Scientist: The target is a HEPN domain-containing protein from Spirosoma: MSRTKDDLISYRVERAYGTLQTAKKLAESGDWNGVANRLYYACFYAVLALLAKNDMDTYTHKGVKSMLNQHFIKSGLVDVVWGKIYQKLFDNRNEADYEDFIDFDEEKIGAFVEDAENFIKLITSLAKQ

The starting antibody Fv, numbered sequentially along each chain, is: VH: QVQLTESGPGLVAPSQSLSITCTVSGFSASDHLFHWVRQPPGKGLEWLVVIYPGGSKLYNSALKSRLSISKDNSKSQVFLKMNSLQTDDTAMYYCARNTPITYWGQGTTLTVSS VL: DIELTQSPATLSVTPGDSVSLSCRASQSVSKFLHWYQQKSHESPRLLIKYARYSESGIPSRFSGSGSGTDFTLSINSVETEDFGMYFCQQNIEIPLTFGGGTKLEIK

Here is the predicted structure of the unmutated complex.
């Protein structure tokens, strides 16, 4: 394994956790649309680390979701619950960024903070193997 | 419909070798990982081995010297082989799929007795 | 190897009672702890995955909690179909290990 590949994996894992910390800070300040955005990107960076580990390359949001589903969830290596969580985060980010008059709140988004953290722990553990 | 079905010899003498076959249907065996898990009568579950879609394998280290796993994708079959059988290898043997395991076969009983 | 210690070994209850089953790991397994039900003469059935997520088709009376070393499976208002064995299982590291089980039986 190239040291450049390992550096890329480590960088993406660090971005995932750093982005998660930003989401937690936004939750403390009550910016729930911001939380929805940051939770998705935190998980997105975790999946990018896993893809790098497996020599897979894509740069679209739909492409990353497709590769997670086709290569990890379909095989049973990653449980379907994580695919469902990723899809919900994907959808919430789209609504937060692009839907007029959508205001998220703690009831809608708060439970996803723990879900995203658990997702990141699982996916980054697979990326470091 | 996802289905896993184990078959084996039932009764085997000590010191002999075992081969158990898991036949799968409703999905492509080449695309999935598989486990073998055993359960001695009236006791808990013991994980034995996993084979990944790419062919890599991880064994329970306590049993590694006696176990092998293989897969024949064209026949939709997964095989467990076990050497140097002892009476405490008597158990129900399960073929299983996914992590965490979400699909279990019905199991096949192995009795090791003289 | 990570040992999982389940307690109690046996719970005798009346249908309608609520119960909690304990699983303790010898070292942290984070959230990588799963719960299975096994009825007499049946294969195990996944109930709860990653400490708290319900498997599809599992009744809402089953729930899980915990992280690290201490985990709980809760059954609210036990039904007659719930009697059997319950196992916890970790997959943070190999070998994958199961607890010794808790038998849930009618009082």
């Amino acid at each position: 394994m190239s040291r450049t590949k390992d550096d890329l994996i480590s960088y993406r894992v660090e971005r995932a956790y750093g982005t998660l910390q930003t989401a937690k800070k936004l939750a403390e300040s009550g910016d729930w649309n911001g939380v929805a955005n940051r939770l998705y990107y935190a998980c997105f960076y975790a999946v990018l680390a896993l893809l790098a580990k497996n020599d897979m390359d894509t740069y679209t949001h739909k492409g990353v979701k497709s590769m997670l589903n086709q290569h990890f969830i379909k095989s049973g290596l990653v449980d379907v619950v994580w695919g469902k969580i990723y899809q919900k985060l994907f959808d919430n980010r789209n609504e937060a960024d692009y839907e007029d008059f959508i205001d998220f709140d703690e009831e809608k988004i708060g439970a996803f903070v723990e879900d995203a953290e658990n997702f990141i722990k699982l996916i980054t553990s697979l990326a470091k193997q | 419909q996802v289905q896993l079905t184990e078959s084996g010899p039932g009764l085997v003498a000590p010191s002999q070798s075992l081969s158990i076959t898991c036949t799968v249907s409703g999905f492509s065996a080449s695309d999935h990982l598989f486990h073998w898990v055993r359960q001695p009568p009236g006791k808990g579950l013991e994980w034995l081995v996993v084979i990944y879609p790419g062919g890599s394998k991880l064994y329970n280290s306590a049993l590694k010297s006696r176990l092998s796993i293989s897969k024949d994708n064209s026949k939709s079959q997964v095989f467990l082989k076990m050497n140097s059988l002892q009476t405490d290898d008597t158990a129900m043997y399960y073929c299983a799929r996914n992590t965490p395991i979400t699909y279990w076969g019905q199991g096949t009983t192995l009795t090791v007795s003289s | 190897d990570i040992e999982l210690t389940q307690s109690p070994a046996t719970l005798s209850v009346t249908p309608g009672d609520s119960v909690s089953l304990s699983c303790r790991a010898s070292q942290s397994v984070s959230k990588f702890l799963h719960w299975y039900q096994q009825k007499s003469h049946e294969s195990p059935r996944l109930l709860i995955k990653y400490a708290r997520y319900s498997e599809s088709g599992i009744p809402s009376r089953f729930s899980g909690s915990g992280s690290g070393t201490d985990f709980t499976l809760s059954i609210n208002s036990v039904e007659t179909e719930d009697f059997g064995m319950y196992f916890c299982q970790q997959n943070i590291e190999i070998p994958l290990t199961f607890g010794g089980g808790t038998k849930l039986e009618i009082k």

Colleague: Every structure and outcome here comes from computation, and none from a measurement of binding.

Scientist: What does VH D31W do in CDR-H1?

Colleague: It is predicted to be harmless but no real help, so it is not kept. VH Asp31 has no consistent contact with the target, whereas the large tryptophan ring rests against target Lys74, and the binder shifts its position. That added contact brings no evident benefit.

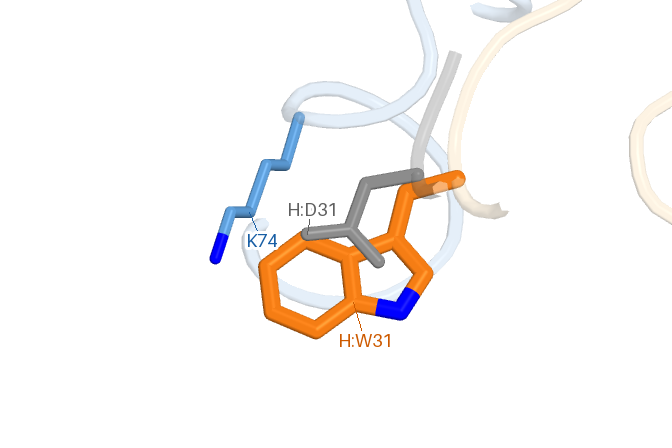
VH D31W is shown with target Lys74, with the old side chain in gray, the new one in orange and the target in blue. These views use one predicted model apiece and draw its polar contacts as dashes; the text follows the consensus of the predictions, so the two can differ.

Scientist: And VL K49M, in the framework?

Colleague: Computed binding goes down sharply. VL Lys49 has no steady partner in the parent sequence, and the variant cannot be placed reliably on the target. Methionine is similarly long but uncharged, so the positive charge may matter, though the contacts here do not show why.

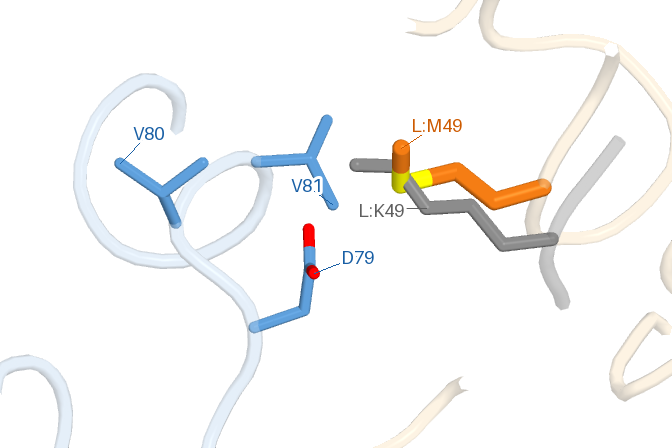
VL K49M is shown with target Asp79, Val80 and Val81.

Scientist: How does VH L33Q + VL Y53H fare?

Colleague: This variant is expected to be a much weaker binder. Neither VH Leu33 in CDR-H1 nor VL Tyr53 in CDR-L2 touches the target consistently beforehand, and afterward the binding arrangement is uncertain. Both mutations reduce hydrophobic surface, but their effects cannot be separated.

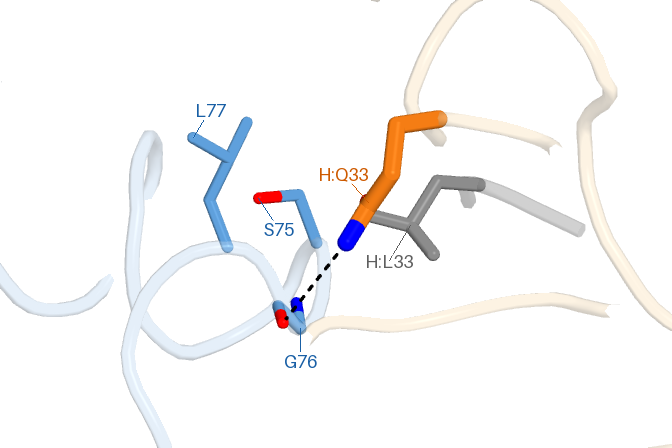
VH L33Q is shown with target Ser75, Gly76 and Leu77.

Scientist: What about VH N98L, in CDR-H3?

Colleague: It is predicted to destabilize the complex. A polar amide with no regular target contact becomes a hydrophobic group of similar size, and no dependable pose emerges. The contacts leave this loss unexplained.

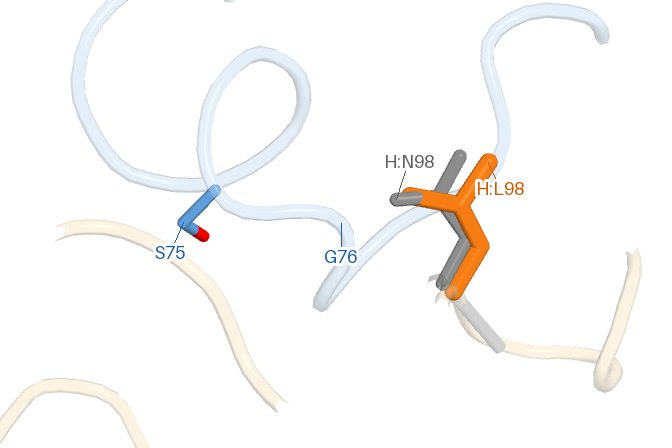
VH N98L is shown with target Ser75 and Gly76.

Scientist: And VH T102L, further along that loop?

Colleague: That is a far poorer predicted binder. VH Thr102 has no stable contact with the target, and with leucine the binder's placement is doubtful. Losing a small, beta-branched residue might disturb the loop's shape, but that is conjecture.

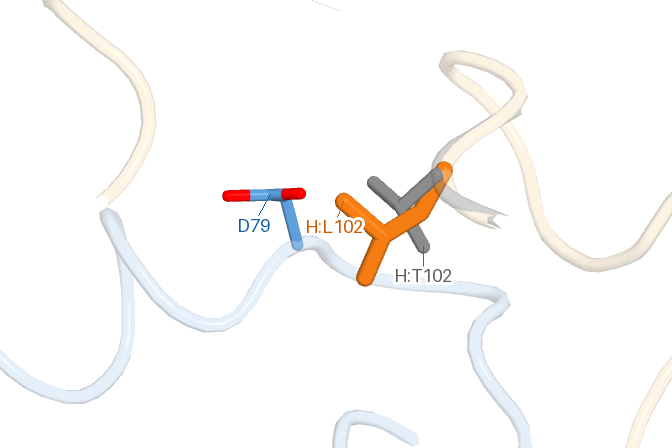
VH T102L is laid onto the pose of the parent sequence, with target Asp79 drawn.

Scientist: What happens with VL K49P?

Colleague: It is predicted to be very harmful. As with methionine, there is no firm lysine contact to lose and no trustworthy pose afterward. Proline can strain a framework backbone, but both replacements remove the charge, which may be the shared cause.

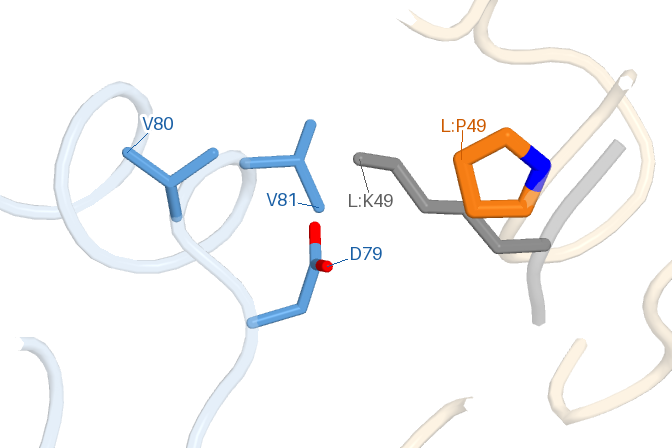
VL K49P is shown with target Asp79, Val80 and Val81.

Scientist: How about VH L33I + VH Y52F?

Colleague: Computed binding goes down, so the starting design remains the parent sequence. One mutation moves a side-chain branch in CDR-H1, and the other removes a hydroxyl in CDR-H2. Neither original residue engages the target steadily, and the variant's pose is too uncertain to implicate either.

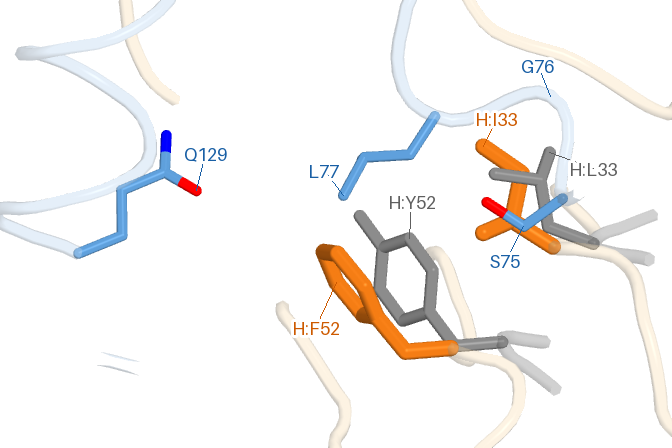
VH L33I + VH Y52F is shown with target Ser75, Gly76, Leu77 and Gln129.

Scientist: What does VL K31S do in CDR-L1?

Colleague: This variant is expected to be a much stronger binder, and it becomes the parent sequence. VL Lys31 has no lasting contact, and the serine only grazes target Asn118. However, the binder repositions, and VH Tyr52 now packs against target Leu77. The gain plausibly comes from removing a long, charged side chain beside the target helix, which lets the rest of the binder settle.

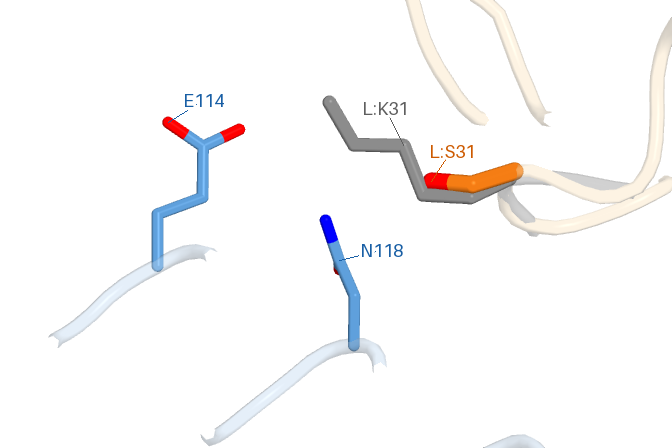
VL K31S is shown with target Glu114 and Asn118.

Scientist: And VH Y52E + VH T99S on top of that?

Colleague: Computed binding goes up, and both are carried forward. VH Glu52 only brushes target Leu77 and Gln129, where the tyrosine lay against Leu77. In CDR-H3, VH Ser99 keeps the threonine's hydrogen bond to target Gly76, which runs between backbones and needs no particular side chain. VH Pro53 gains packing against target Ser75, while VL Tyr50 leaves target Leu122 and VL Tyr53 loses its hydrogen bond to target Asn118. Neither mutation can take the credit alone.

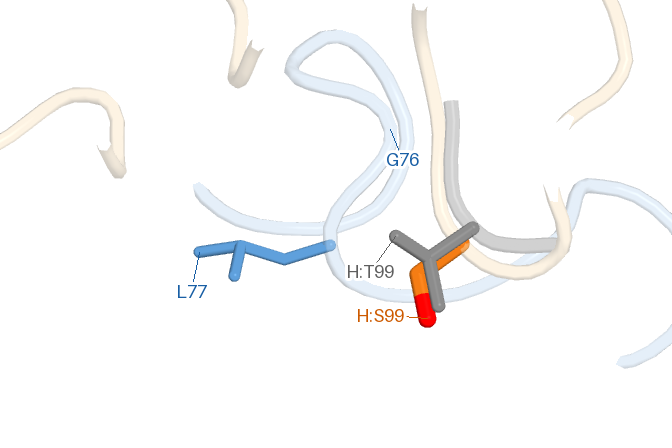
VH T99S is shown with target Gly76 and Leu77.

Scientist: What comes of VH N98Q + VL R52W?

Colleague: The pair is predicted to be harmful. VH Gln98 sits against target Gly76 as the asparagine does, although VH Leu33 loses its contact there. In CDR-L2, VL Arg52 forms salt bridges with target Glu114 and Asp115, whereas tryptophan merely leans on Glu114. The lost charge pairing is a likely cause, but this variant does not isolate it.

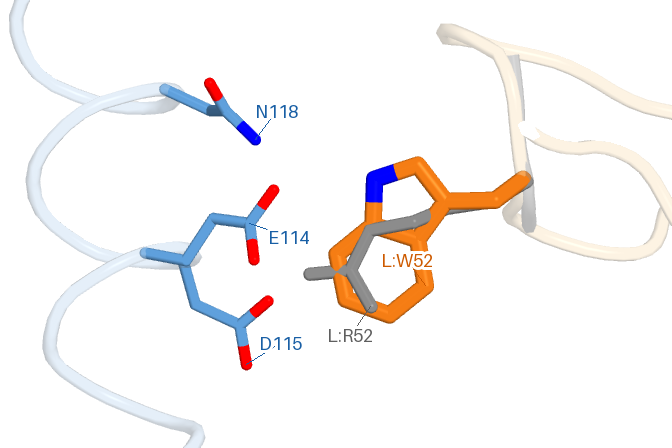
VL R52W is shown with target Glu114, Asp115 and Asn118.

Scientist: What about VH S56I, in CDR-H2?

Colleague: It is predicted to stabilize the complex and joins the parent sequence. VH Ser56 has no steady contact, but the larger isoleucine packs against target Gln129. Hydrogen bonds also appear from VH Glu52 to that glutamine and from VL Ser30 to target Lys121. The added nonpolar surface may hold the glutamine where the glutamate can reach it.

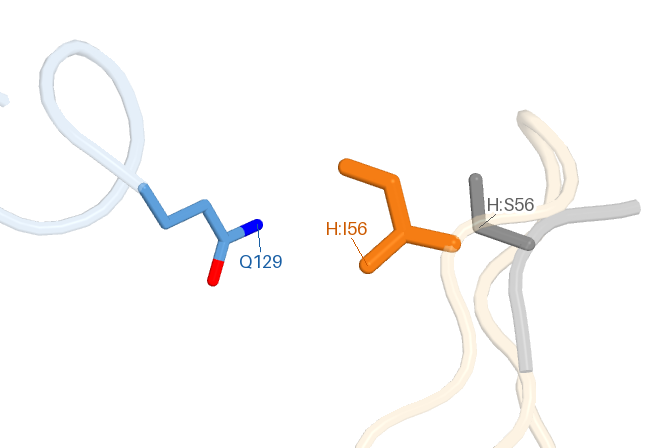
VH S56I is shown with target Gln129.

Scientist: And VH E52V, in the same loop?

Colleague: Computed binding goes down steeply. VH Glu52 rests on target Leu77 and hydrogen-bonds to target Gln129, and valine sustains neither contact. VH Ile56 also loses that glutamine, and VL Ser30 loses its bond to target Lys121. New packing by VL Tyr50 on target Leu122, and by VL Tyr53 on target Trp82 and Ile85, does not compensate. Valine is probably too short, and its side chain cannot accept a hydrogen bond.

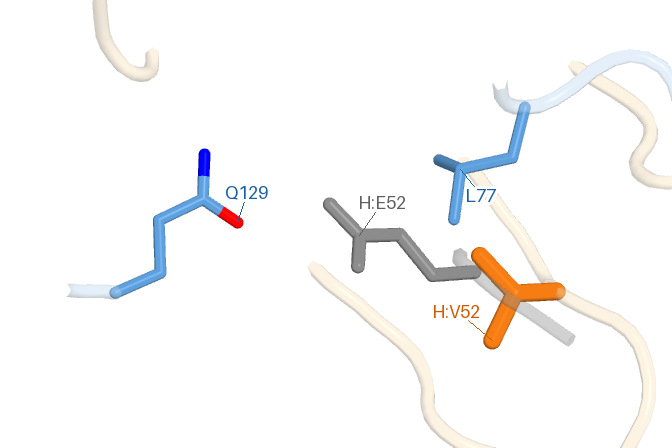
VH E52V is shown with target Leu77 and Gln129.

Scientist: How does VL S31Q fare?

Colleague: It is a much poorer predicted binder. VL Ser31 barely reaches target Glu114 and Asn118, while glutamine packs against Asn118 and hydrogen-bonds to its backbone. VL Lys49, Tyr50 and Tyr53 also gain packing, on target Val81, Leu122 and Trp82 respectively. Yet the VH Glu52 bond and VH Ile56 packing to target Gln129 disappear, as does the bond from VL Ser30 to target Lys121. Since lysine also does much worse than serine here, a long side chain seems to displace more valuable contacts elsewhere.

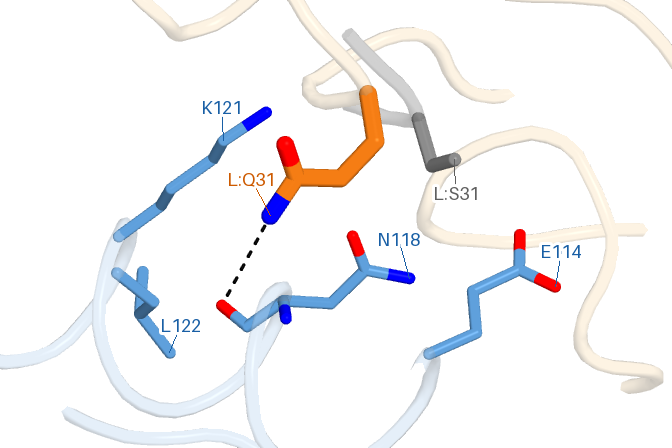
VL S31Q is shown with target Glu114, Asn118, Lys121 and Leu122.

Scientist: What does VH H32Y do in CDR-H1?

Colleague: Computed binding is essentially unchanged, and the parent sequence keeps histidine. Either ring lies against target Ser75, but only VH His32 hydrogen-bonds to the backbone of target Lys74. That bond appears dispensable, at least when tyrosine supplies the packing.

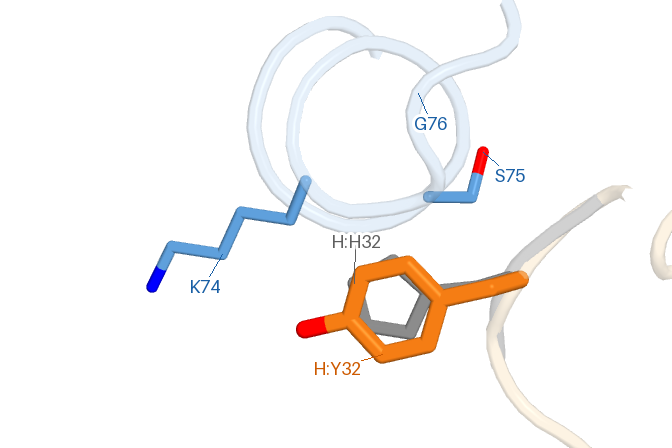
VH H32Y is shown with target Lys74, Ser75 and Gly76.

Scientist: What happens with VL R52M?

Colleague: It is predicted to destabilize the complex greatly. Methionine touches target Glu114 but cannot replace arginine's salt bridges to target Glu114 and Asp115. VH Pro53 and Ile56 also lose their packing on target Ser75 and Gln129, and VL Ser30 its bond to target Lys121. This suggests that the charge pairing helps position the whole binder.

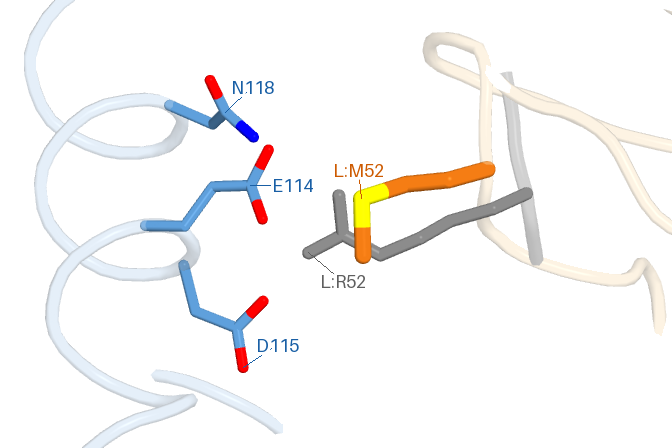
VL R52M is shown with target Glu114, Asp115 and Asn118.

Scientist: And VL R52F?

Colleague: This variant is expected to be a far weaker binder. The salt bridges give way to glancing contact with target Glu114 and Asn118. VL Tyr50 and Tyr53 gain hydrophobic packing, but target Gln129 loses its bond to VH Glu52 and its contact with VH Ile56. An aromatic ring seems no substitute for a positive charge at this acidic patch.

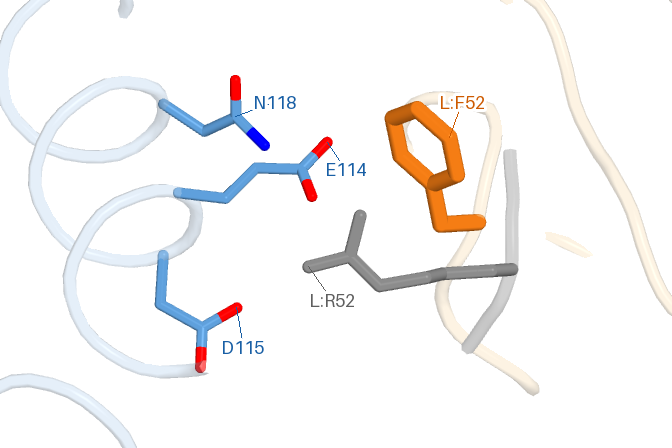
VL R52F is shown with target Glu114, Asp115 and Asn118.

Scientist: What about VH E52S?

Colleague: The mutation is predicted to be severely harmful. Glutamate reaches target Leu77 and Gln129, whereas the serine variant has no reliable pose to inspect. Taken with valine, this suggests that a short side chain is insufficient here, whether polar or not.

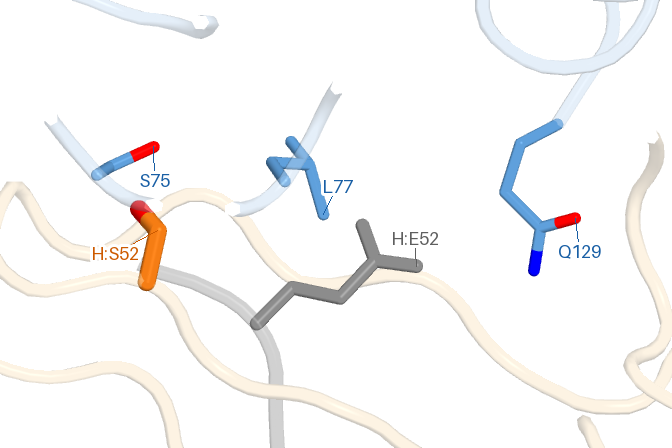
VH E52S is shown with target Ser75, Leu77 and Gln129.

Scientist: Which design comes out best overall?

Colleague: The one carrying VH Y52E + VH S56I + VH T99S + VL K31S. It is a far better predicted binder than the start, and its interface is modelled with confidence: VH: QVQLTESGPGLVAPSQSLSITCTVSGFSASDHLFHWVRQPPGKGLEWLVVIEPGGIKLYNSALKSRLSISKDNSKSQVFLKMNSLQTDDTAMYYCARNSPITYWGQGTTLTVSS VL: DIELTQSPATLSVTPGDSVSLSCRASQSVSSFLHWYQQKSHESPRLLIKYARYSESGIPSRFSGSGSGTDFTLSINSVETEDFGMYFCQQNIEIPLTFGGGTKLEIK

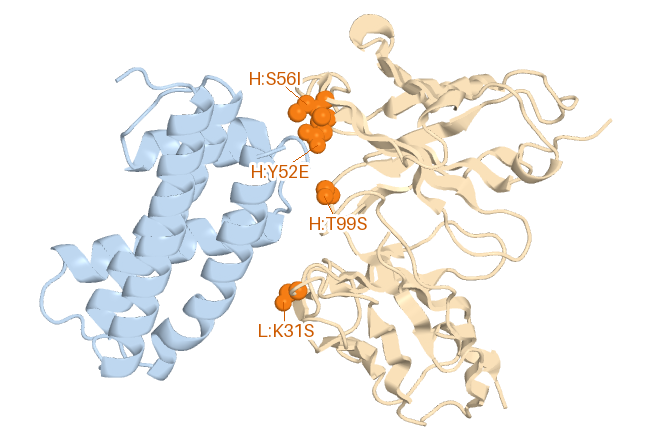
The final complex is shown with the target in pale blue, the binder in pale orange and the side chains that differ from the start as orange spheres.

Scientist: So what does this target want from a binder?

Colleague: Along the target helix bearing Glu114 and Asp115, the predictions favor a positive partner, VL Arg52, together with a small residue at VL position 31. Nearby, VL Ser30 hydrogen-bonds to target Lys121, and VL Phe32 covers target Lys121 and Leu122. VL Tyr50 meets target Trp82, while VL Tyr53 rests on target Val81 and bonds to target Asp115. VL Lys49 forms a salt bridge with target Asp79 in the final model, which may explain the cost of replacing it. VL Glu55 puts a like charge near that aspartate, but no variant tests it.

On the VH side, they favor a long hydrogen-bond acceptor, Glu52, and a hydrophobic neighbor, Ile56, both at target Gln129. The target loop from Lys74 to Asp79 is held by backbone hydrogen bonds from VH Leu33 and Ser99, with packing that includes VH His32, Pro53, Asn98 and Pro100. Tyrosine serves about equally well at VH position 32.

The predictions disfavor uncharged replacements at VL positions 49 and 52, long side chains at VL position 31, short ones at VH position 52 and, at least in the starting design, leucine at VH position 98 or 102. They also disfavor gaining extra packing by the VL tyrosines at the expense of the hold on target Gln129.